# Variants of an antibody Fv against a Coriobacteriia nucleotidyltransferase domain-containing protein

The target was a nucleotidyltransferase domain-containing protein from Coriobacteriia.

Target sequence: MDTLNTKAIARAVAECAKPYPVREAYLFGSRARGDNDEASDIDLCIECNRGFTLFSLDSFARKLEAMLGRPVDIVCGEDSFYPRARERYLKDRLMVYTQS

Starting Fv, with heavy and light chains each numbered sequentially: VH: QVQLVESGGGVVRPGRSLRLSCAASGFTFSDYAMNWVRQAPGKGLEWVAYINYDGGEKYYRDSVKGRFTISRDDSKNTLYLQMNSLRTEDTAVYYCARAGFVKLPRGFYALYMDVWGLGTTVTVSS VL: DIVMTQSPLSLSVTPGEPASISCRSSQSLVHSNGYSYLDWYLQKPGHSPQLLIYLASNRASGVPDRFSGSGSGTEYTLKISRVEAEDVGVYYCMQLRQIPNTFGQGTKLEIK

This is the structural model for those sequences.
């Protein structure tokens, strides 16, 4: 039984993001659309403040995977998407984190 | 003039502690990540520790993890390295280095060490 | 840990002649973003290290254009098109692809 929902993902992101300069995070892909299955990856696009490096990305993703029990794929910024994919991302995305 | 000046080195016996300081001037210290790099006598460079600009991320080489603590006090423009349980293999010149950066696409930053201090010598011997 | 291996460990060059230093990594330094996370540093005798090249091929500010970096994957090269007396010192490559960041063992350049 897949118990991962948007609320569970949002709680995990809020906890794991604390030491990193993450400004916003959006769920996208099948889990944002609701057509996922239990094996689906968790796809996140983040918007970051300065100082976010590839070390930050790897460490953050590993923490999220440990907490959520599923592979987590993270891209930085909406410019990570080619134009057609970006249109779909913007249509389907759900905000799961914003820095308070 | 951008400058980094280390201090706090000395000669100590194994098992003792030292605290290194790195005084920064000529730039906005709170905008930069910082590193410690060491060089044993007659040997090459060895990265020791990193701290992000806001202190939110700290990374250490495995051989010092749990013994050394990197920290910063932005109100004093100073980087620190607290070195506990010192071993003879910690004998080196210790440099602080400013992490320069360039913004890359998709929110990444490339880091490099663009400004280095003069070094302070730590000798651990019985 | 990523092991960085430099060759040669020492070279002696006639002024005005080219020099080439190789750096090999035990793992790829290329991130999926397309950048190679490799720096080159020079430590002149009696001085602190100084940055020469970042991201494999970008010269740091103030570095003469006779220095160039190239490479990808696991093999990288620093070239000096015409060696000058002020180029004497020890050259280090350093990977920043993963923690811990690691240096090569250094290449000492001397003038003949």
């Amino acid at each position: 039984m897949d118990t991962l929902n948007t609320k569970a993902i949002a709680r995990a992101v809020a906890e794991c993001a604390k030491p990193y300069p993450v400004r916003e995070a959006y769920l996208f892909g099948s889990r944002a659309r609701g057509d996922n299955d239990e094996a689906s990856d968790i796809d996140l696009c983040i918007e970051c403040n300065r100082g976010f490096t590839l070390f930050s990305l790897d460490s953050f993703a590993r923490k999220l995977e440990a907490m959520l029990g599923r592979p987590v794929d993270i891209v930085c910024g909406e410019d990570s998407f080619y134009p057609r994919a970006r249109e779909r991302y913007l249509k389907d995305r759900l905000m799961v984190y914003t820095q308070s | 003039q951008v400058q980094l000046v280390e201090s706090g080195g000395g000669v100590v016996r194994p098992g003792r502690s030292l605290r290194l300081s790195c005084a920064a001037s000529g730039f906005t210290f709170s905008d930069y990540a910082m590193n410690w790099v060491r060089q044993a006598p007659g040997k090459g460079l060895e990265w020791v520790a990193y701290i992000n600009y806001d202190g939110g991320e700290k990374y250490y080489r495995d051989s010092v993890k749990g013994r050394f603590t990197i920290s910063r006090d932005d109100s004093k423009n100073t980087l620190y390295l607290q070195m506990n349980s010192l071993r003879t293999e910690d004998t080196a010149v210790y440099y602080c280095a400013r992490a320069g950066f360039v913004k890359l696409p998709r929110g990444f930053y490339a880091l490099y060490m663009d400004v280095w201090g003069l070094g302070t010598t730590v000798t651990v011997s019985s | 840990d990523i092991v960085m291996t430099q060759s040669p460990l020492s070279l002696s060059v006639t002024p005005g002649e080219p020099a080439s230093i190789s750096c090999r990594s035990s793992q790829s330094l290329v991130h999926s973003n397309g950048y190679s996370y490799l720096d080159w540093y020079l430590q002149k005798p009696g001085h602190s290290p100084q940055l020469l090249i970042y991201l494999a091929s970008n010269r740091a500010s103030g570095v003469p254009d006779r220095f160039s970096g190239s490479g990808s994957g696991t093999e990288y090269t620093l070239k000096i098109s015409r060696v000058e007396a002020e180029d004497v010192g020890v050259y280090y490559c350093m990977q920043l692809r993963q923690i811990p960041n690691t240096f090569g063992q250094g290449t000492k350049l001397e003038i003949k």

All structures and outcomes below are computed predictions that have not been tested experimentally.

Trial 1. Relative to the starting design, the initial reference, heavy Y53K with light H31Y made the Fv a better predicted binder. Light H31 had rested against target L54, while the larger tyrosine also reached L57, and light R97 joined in against target L54. Wider coverage of these leucines probably outweighed the loss of heavy Y53's packing against target R50 and G51. Both edits were carried into the new reference.

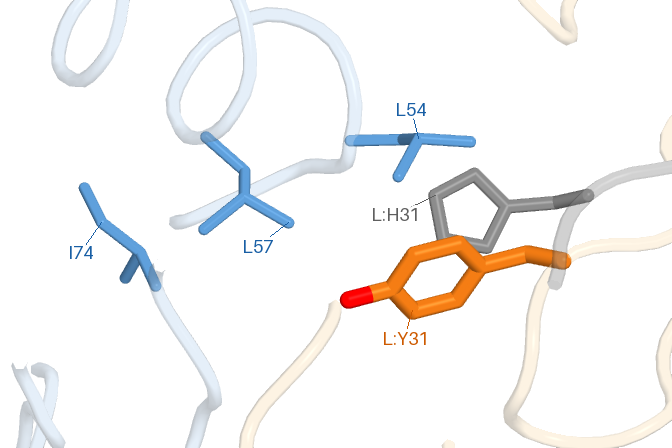
Light H31Y near target L54, L57 and I74, with the old side chain gray, the new one orange and target residues blue. In every panel, a dashed line is a polar contact in that particular model; the text goes by what most predictions agree on, which may be fewer bonds.

Trial 2. With heavy G107N, heavy F108Y and light Y31D engineered in, the Fv was predicted to be a far looser partner. Heavy F108 had lain against target F52, L54 and C76, with heavy G107 close by. The variant could not be placed reliably, leaving its contacts unknown, but added polarity and charge plausibly suited this hydrophobic surface poorly. The reference stood.

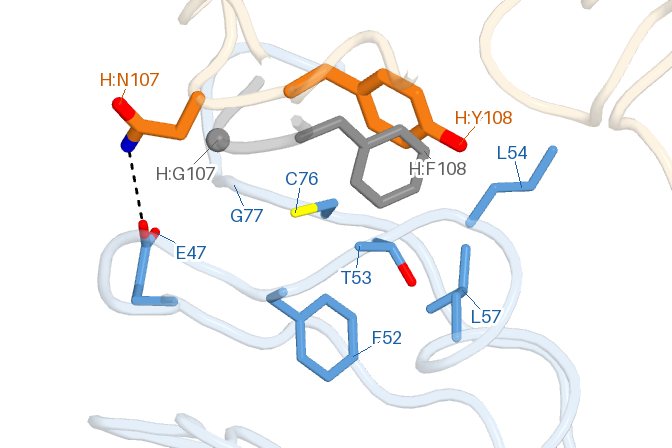
Heavy F108Y and G107N with target F52, T53, L54, L57 and C76.

Trial 3. Judged against the reference, heavy Y50A and G56Y conferred greatly diminished binding in the prediction. Heavy Y50 had packed against target F55, whereas alanine kept no stable contact. Heavy Y56 pressed against target P19, which glycine had only grazed. Lost aromatic packing or the added bulk may have been responsible, and neither edit was kept.

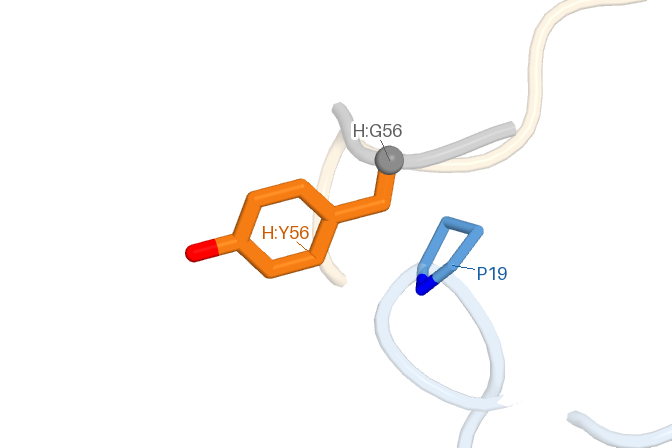
Heavy G56Y beside target P19.

Trial 4. After heavy F108L and light Y31R, the predicted affinity was much lower. Both original rings had contacted target L54, and no dependable binding geometry emerged without them. A smaller side chain and a charged one probably covered the hydrophobic patch less well, although their effects could not be separated. The reference was unchanged.

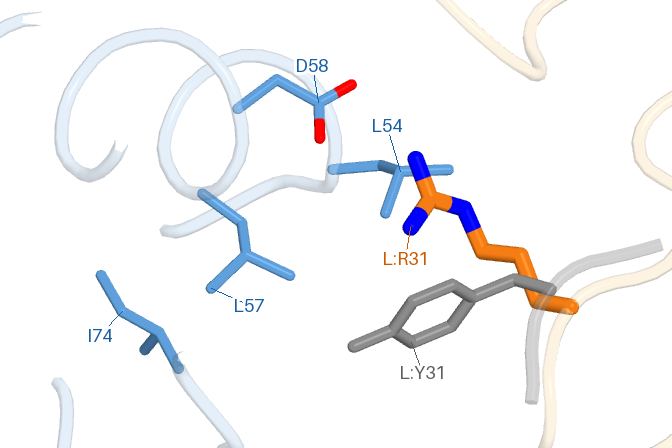
Light Y31R, overlaid on the earlier design's pose, with target L54, L57, D58 and I74.

Trial 5. The variant carrying heavy R106S and light R97G was expected to associate far less readily than the reference. Heavy R106 had lain along target D79 and S80, hydrogen bonding to the latter, while light R97 had touched target L54 and formed a salt bridge with D58. The variant's placement was uncertain, but removing long, positive side chains near acidic residues was a plausible cause. Both arginines were retained.

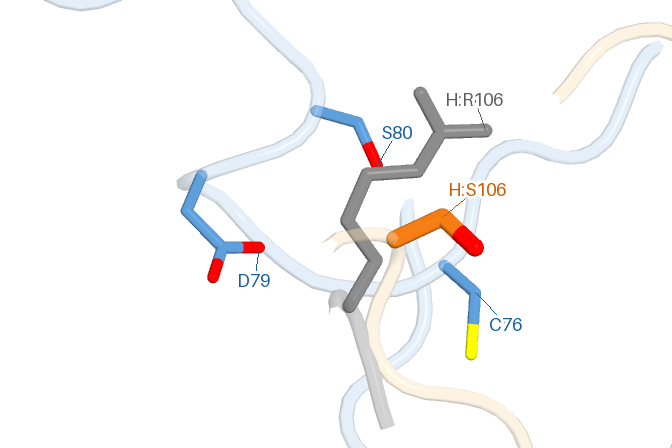
Heavy R106S with target C76, D79 and S80.

Trial 6. By the model's reckoning, the variant with heavy L111I, light S32R and light I99W was a stronger binder than the reference. Light R32 formed a salt bridge with target D73, where serine had made no lasting contact. Light W99 offered target F55 a broader surface than isoleucine had, and heavy residue 111 shifted from target T53 to F55. Heavy F101 also gained target G51 and T53, and heavy Y109 gained target N49. Charge pairing and aromatic packing may both have helped, and this variant became the reference.

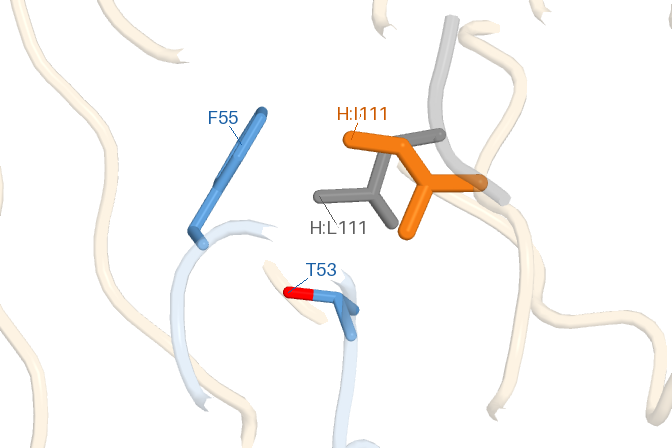
Heavy L111I with target T53 and F55.

Trial 7. Relative to the reference, heavy G56P and L104P made the Fv a better predicted binder. Heavy P56 settled against target P19, which glycine had merely brushed, while heavy I111 drew back from target F55. Heavy position 104 had no persistent target contact before or after. The prolines may have stiffened their loops favorably, which contacts alone could not establish. Both entered the reference.

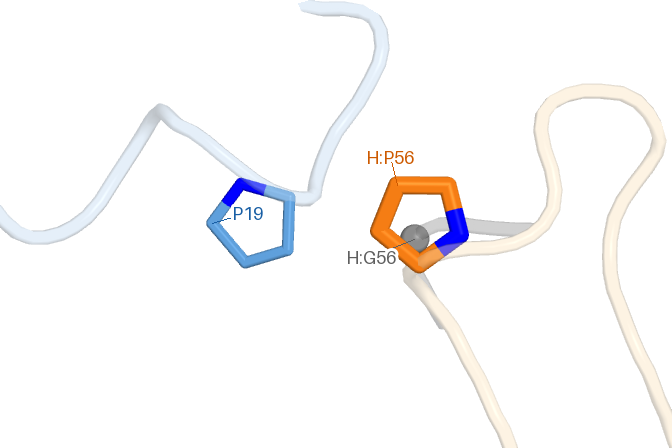
Heavy G56P beside target P19.

Trial 8. With heavy N52E, Y59F and I111P introduced, the Fv was modelled as a looser partner. Heavy N52 and Y59 had hydrogen bonded to the backbone of target G51 and F55, respectively, and both bonds disappeared. Heavy E52 bonded instead to target S56, which heavy E57 released, suggesting competition between the glutamates. Heavy P111 met target T53 more closely than isoleucine had, apparently without compensating. The edits were dropped.

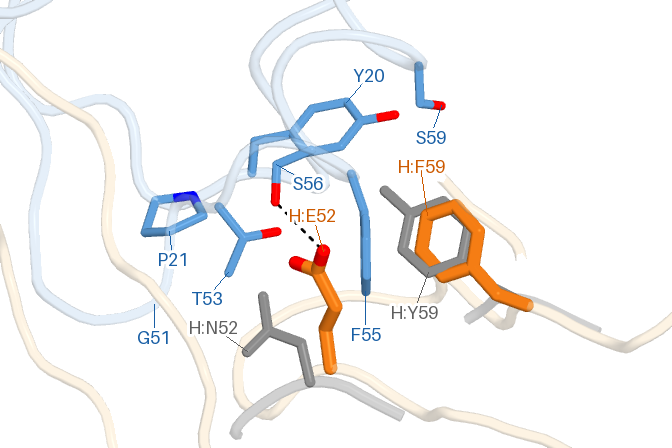
Heavy Y59F and N52E with target G51, F55, S56 and S59.

Trial 9. Judged against the reference, heavy F101E and F108V conferred diminished predicted binding. Heavy E101 gained a salt bridge with target R50 and a hydrogen bond to the G51 backbone, but gave up the ring's packing against target G51 and T53. Heavy N52 and Y109 also lost hold of target G51. Heavy V108 no longer reached target I46, C48, L57 or V75, so the new polar contacts probably failed to repay the lost hydrophobic burial. The reference stood.

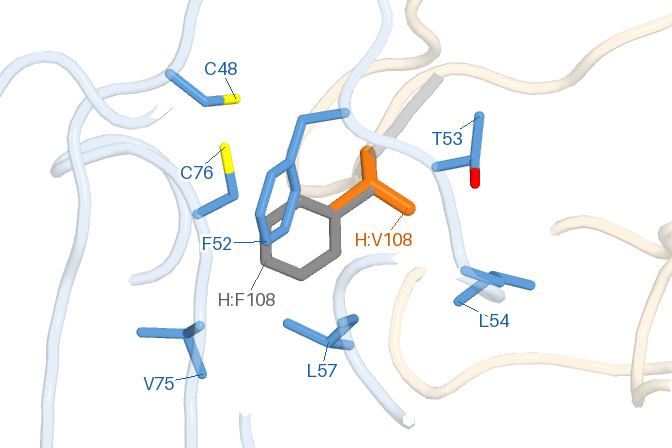
Heavy F108V with target C48, F52, L54, L57, V75 and C76.

Trial 10. After heavy P56V, light R97M and light Q98Y, the computed affinity was lower. Heavy V56 still met target P19, and light residue 98 still only skimmed target F55. Light M97 lost most of arginine's contact with target L54. Hydrogen bonds from heavy D31 and N52 to target R50 and G51 also vanished, suggesting a wider shift in fit. None of the edits was kept.

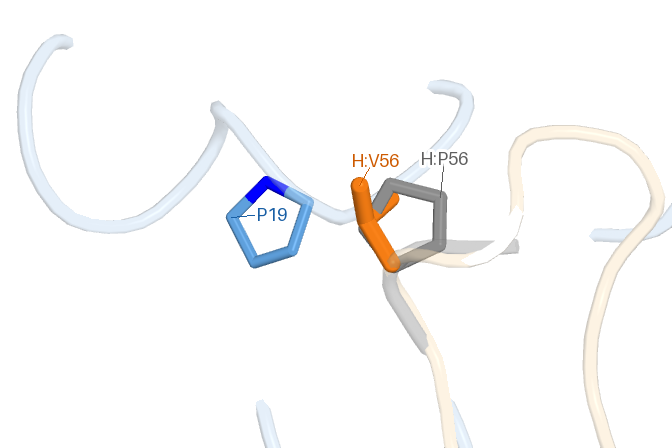
Heavy P56V beside target P19.

Trial 11. The variant with heavy G107R and light R32K was predicted to associate much less readily than the reference. Heavy G107 had sat just within reach of target C76, and light R32 had paired with target D73. No trustworthy complex was obtained. Since lysine preserved the charge, crowding at the former glycine was a reasonable but unproven explanation. The reference was retained.

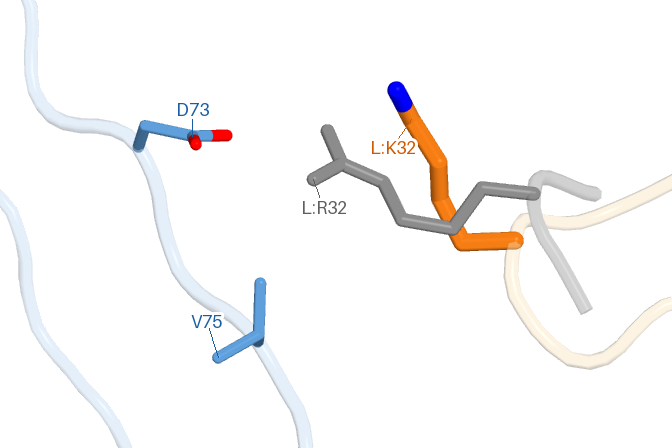
Light R32K, overlaid on the earlier design's pose, with target D73 and V75.

Trial 12. By the model's reckoning, heavy Y59F, heavy Y109E and light Y31F gave a far weaker binder. Heavy E109 kept the backbone hydrogen bond with target F52 and added a salt bridge to R50, but lost tyrosine's packing against F52. Heavy F101 came away from target G51 and T53, and heavy F59 could not bond to the target F55 backbone. Light F31 preserved its leucine contacts, so the heavy edits seemed the likelier cause. All were discarded.

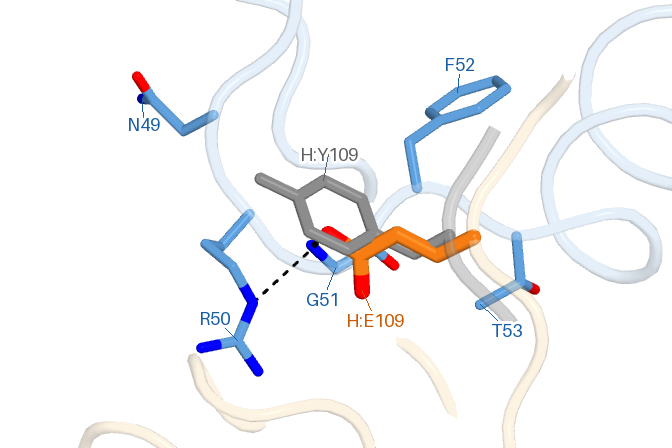
Heavy Y109E with target N49, R50, G51, F52 and T53.

Trial 13. Relative to the reference, heavy Y32V and Y109G made the Fv a much poorer predicted binder. Heavy V32 lost only a marginal contact with target R50. Heavy G109 retained the backbone bond with target F52 but none of tyrosine's packing along R50 to T53, suggesting that backbone pairing alone was insufficient there. The reference was unchanged.

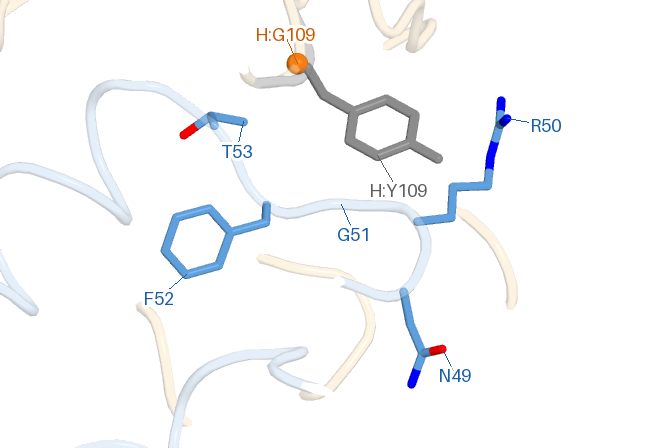
Heavy Y109G along target N49 to T53.

Trial 14. With heavy F101Q, light R32S and light W99L built in, the Fv was expected to be a far looser partner. The salt bridge to target D73 disappeared, and light L99 presented less surface to target F55. Heavy Q101 traded packing against target G51 and T53 for a bond to the G51 backbone, while heavy N52 and Y59 lost their bonds to the target backbone. These losses probably accumulated, and the edits were rejected.

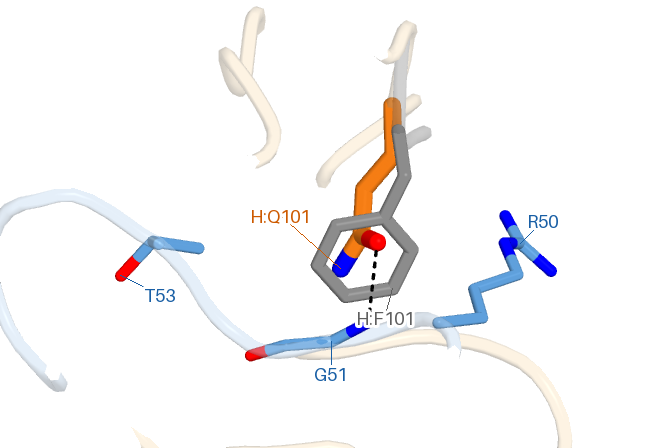
Heavy F101Q with target R50, G51 and T53.

Trial 15. Judged against the reference, heavy D31P and Y59L conferred essentially no change in predicted binding. Heavy P31 lost a backbone hydrogen bond with target R50. Heavy L59 stayed against target F55 but gave up the bond to its backbone and the contact with S59. These interactions appeared dispensable in this combination, and the reference stayed in place.

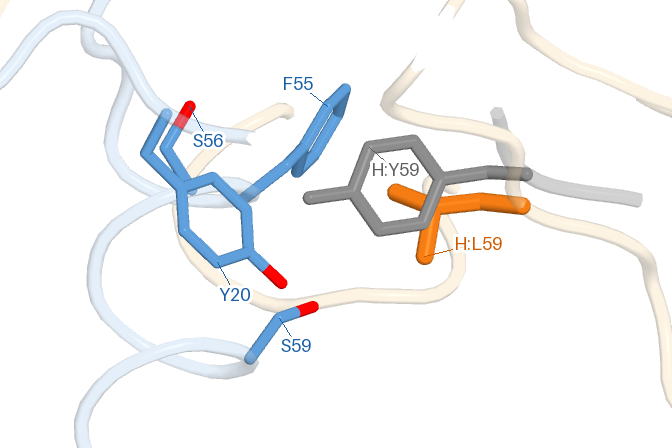
Heavy Y59L with target Y20, F55, S56 and S59.

Trial 16. After heavy Y109L and light W99Y, the modelled affinity was far lower. Heavy L109 still touched target G51 and T53 but lost R50 and F52, including the backbone pairing, and heavy F108 slipped from target C48. Light Y99 remained against target F55 as tryptophan had, which pointed tentatively to the heavy edit. Neither was adopted.

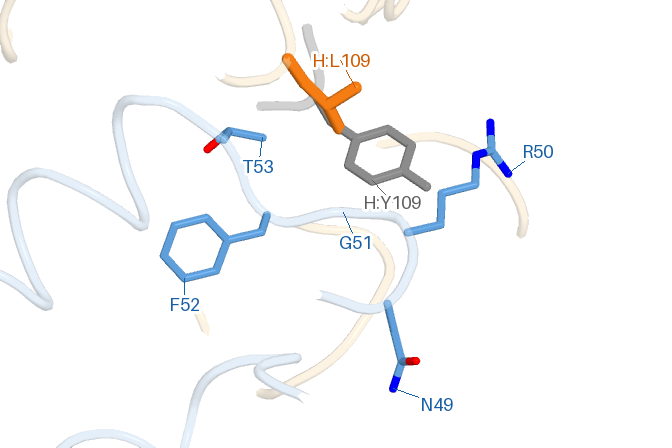
Heavy Y109L along target N49 to T53.

The best design was that of trial 7, predicted to bind far better than the start. It carried heavy Y53K, G56P, L104P and L111I with light H31Y, S32R and I99W.

Final sequence: VH: QVQLVESGGGVVRPGRSLRLSCAASGFTFSDYAMNWVRQAPGKGLEWVAYINKDGPEKYYRDSVKGRFTISRDDSKNTLYLQMNSLRTEDTAVYYCARAGFVKPPRGFYAIYMDVWGLGTTVTVSS VL: DIVMTQSPLSLSVTPGEPASISCRSSQSLVYRNGYSYLDWYLQKPGHSPQLLIYLASNRASGVPDRFSGSGSGTEYTLKISRVEAEDVGVYYCMQLRQWPNTFGQGTKLEIK

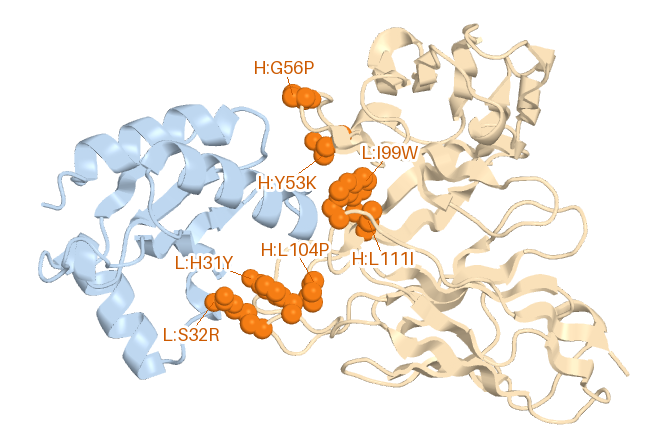
The final complex, with the target pale blue, the binder pale orange and side chains that differ from the start as orange spheres.

The predictions favored aromatic coverage of the target from R50 to L57, led by the third heavy-chain binding loop. Heavy F108 reached the hydrophobic cluster around target F52, L54, L57 and C76. Heavy F101 and Y109 lay along the target loop from R50 to T53, with Y109 pairing backbone to backbone. Light Y31 covered target L54 and L57, and light W99 met target F55. Around this core, the preferred design had arginines at light 32, light 97 and heavy 106, near target D73, L54 and D79, respectively. It also placed heavy N52 at the target G51 backbone and heavy P56 against target P19.

The predictions disfavored variants that replaced heavy F101, F108 or Y109, even when a salt bridge to target R50 was gained. The same held for variants that enlarged heavy G107, truncated heavy Y50, put a charge at light 31 or removed those arginines, whereas heavy 31 and 59 tolerated proline and leucine together. Because every trial combined edits, these preferences remained inferences about individual positions.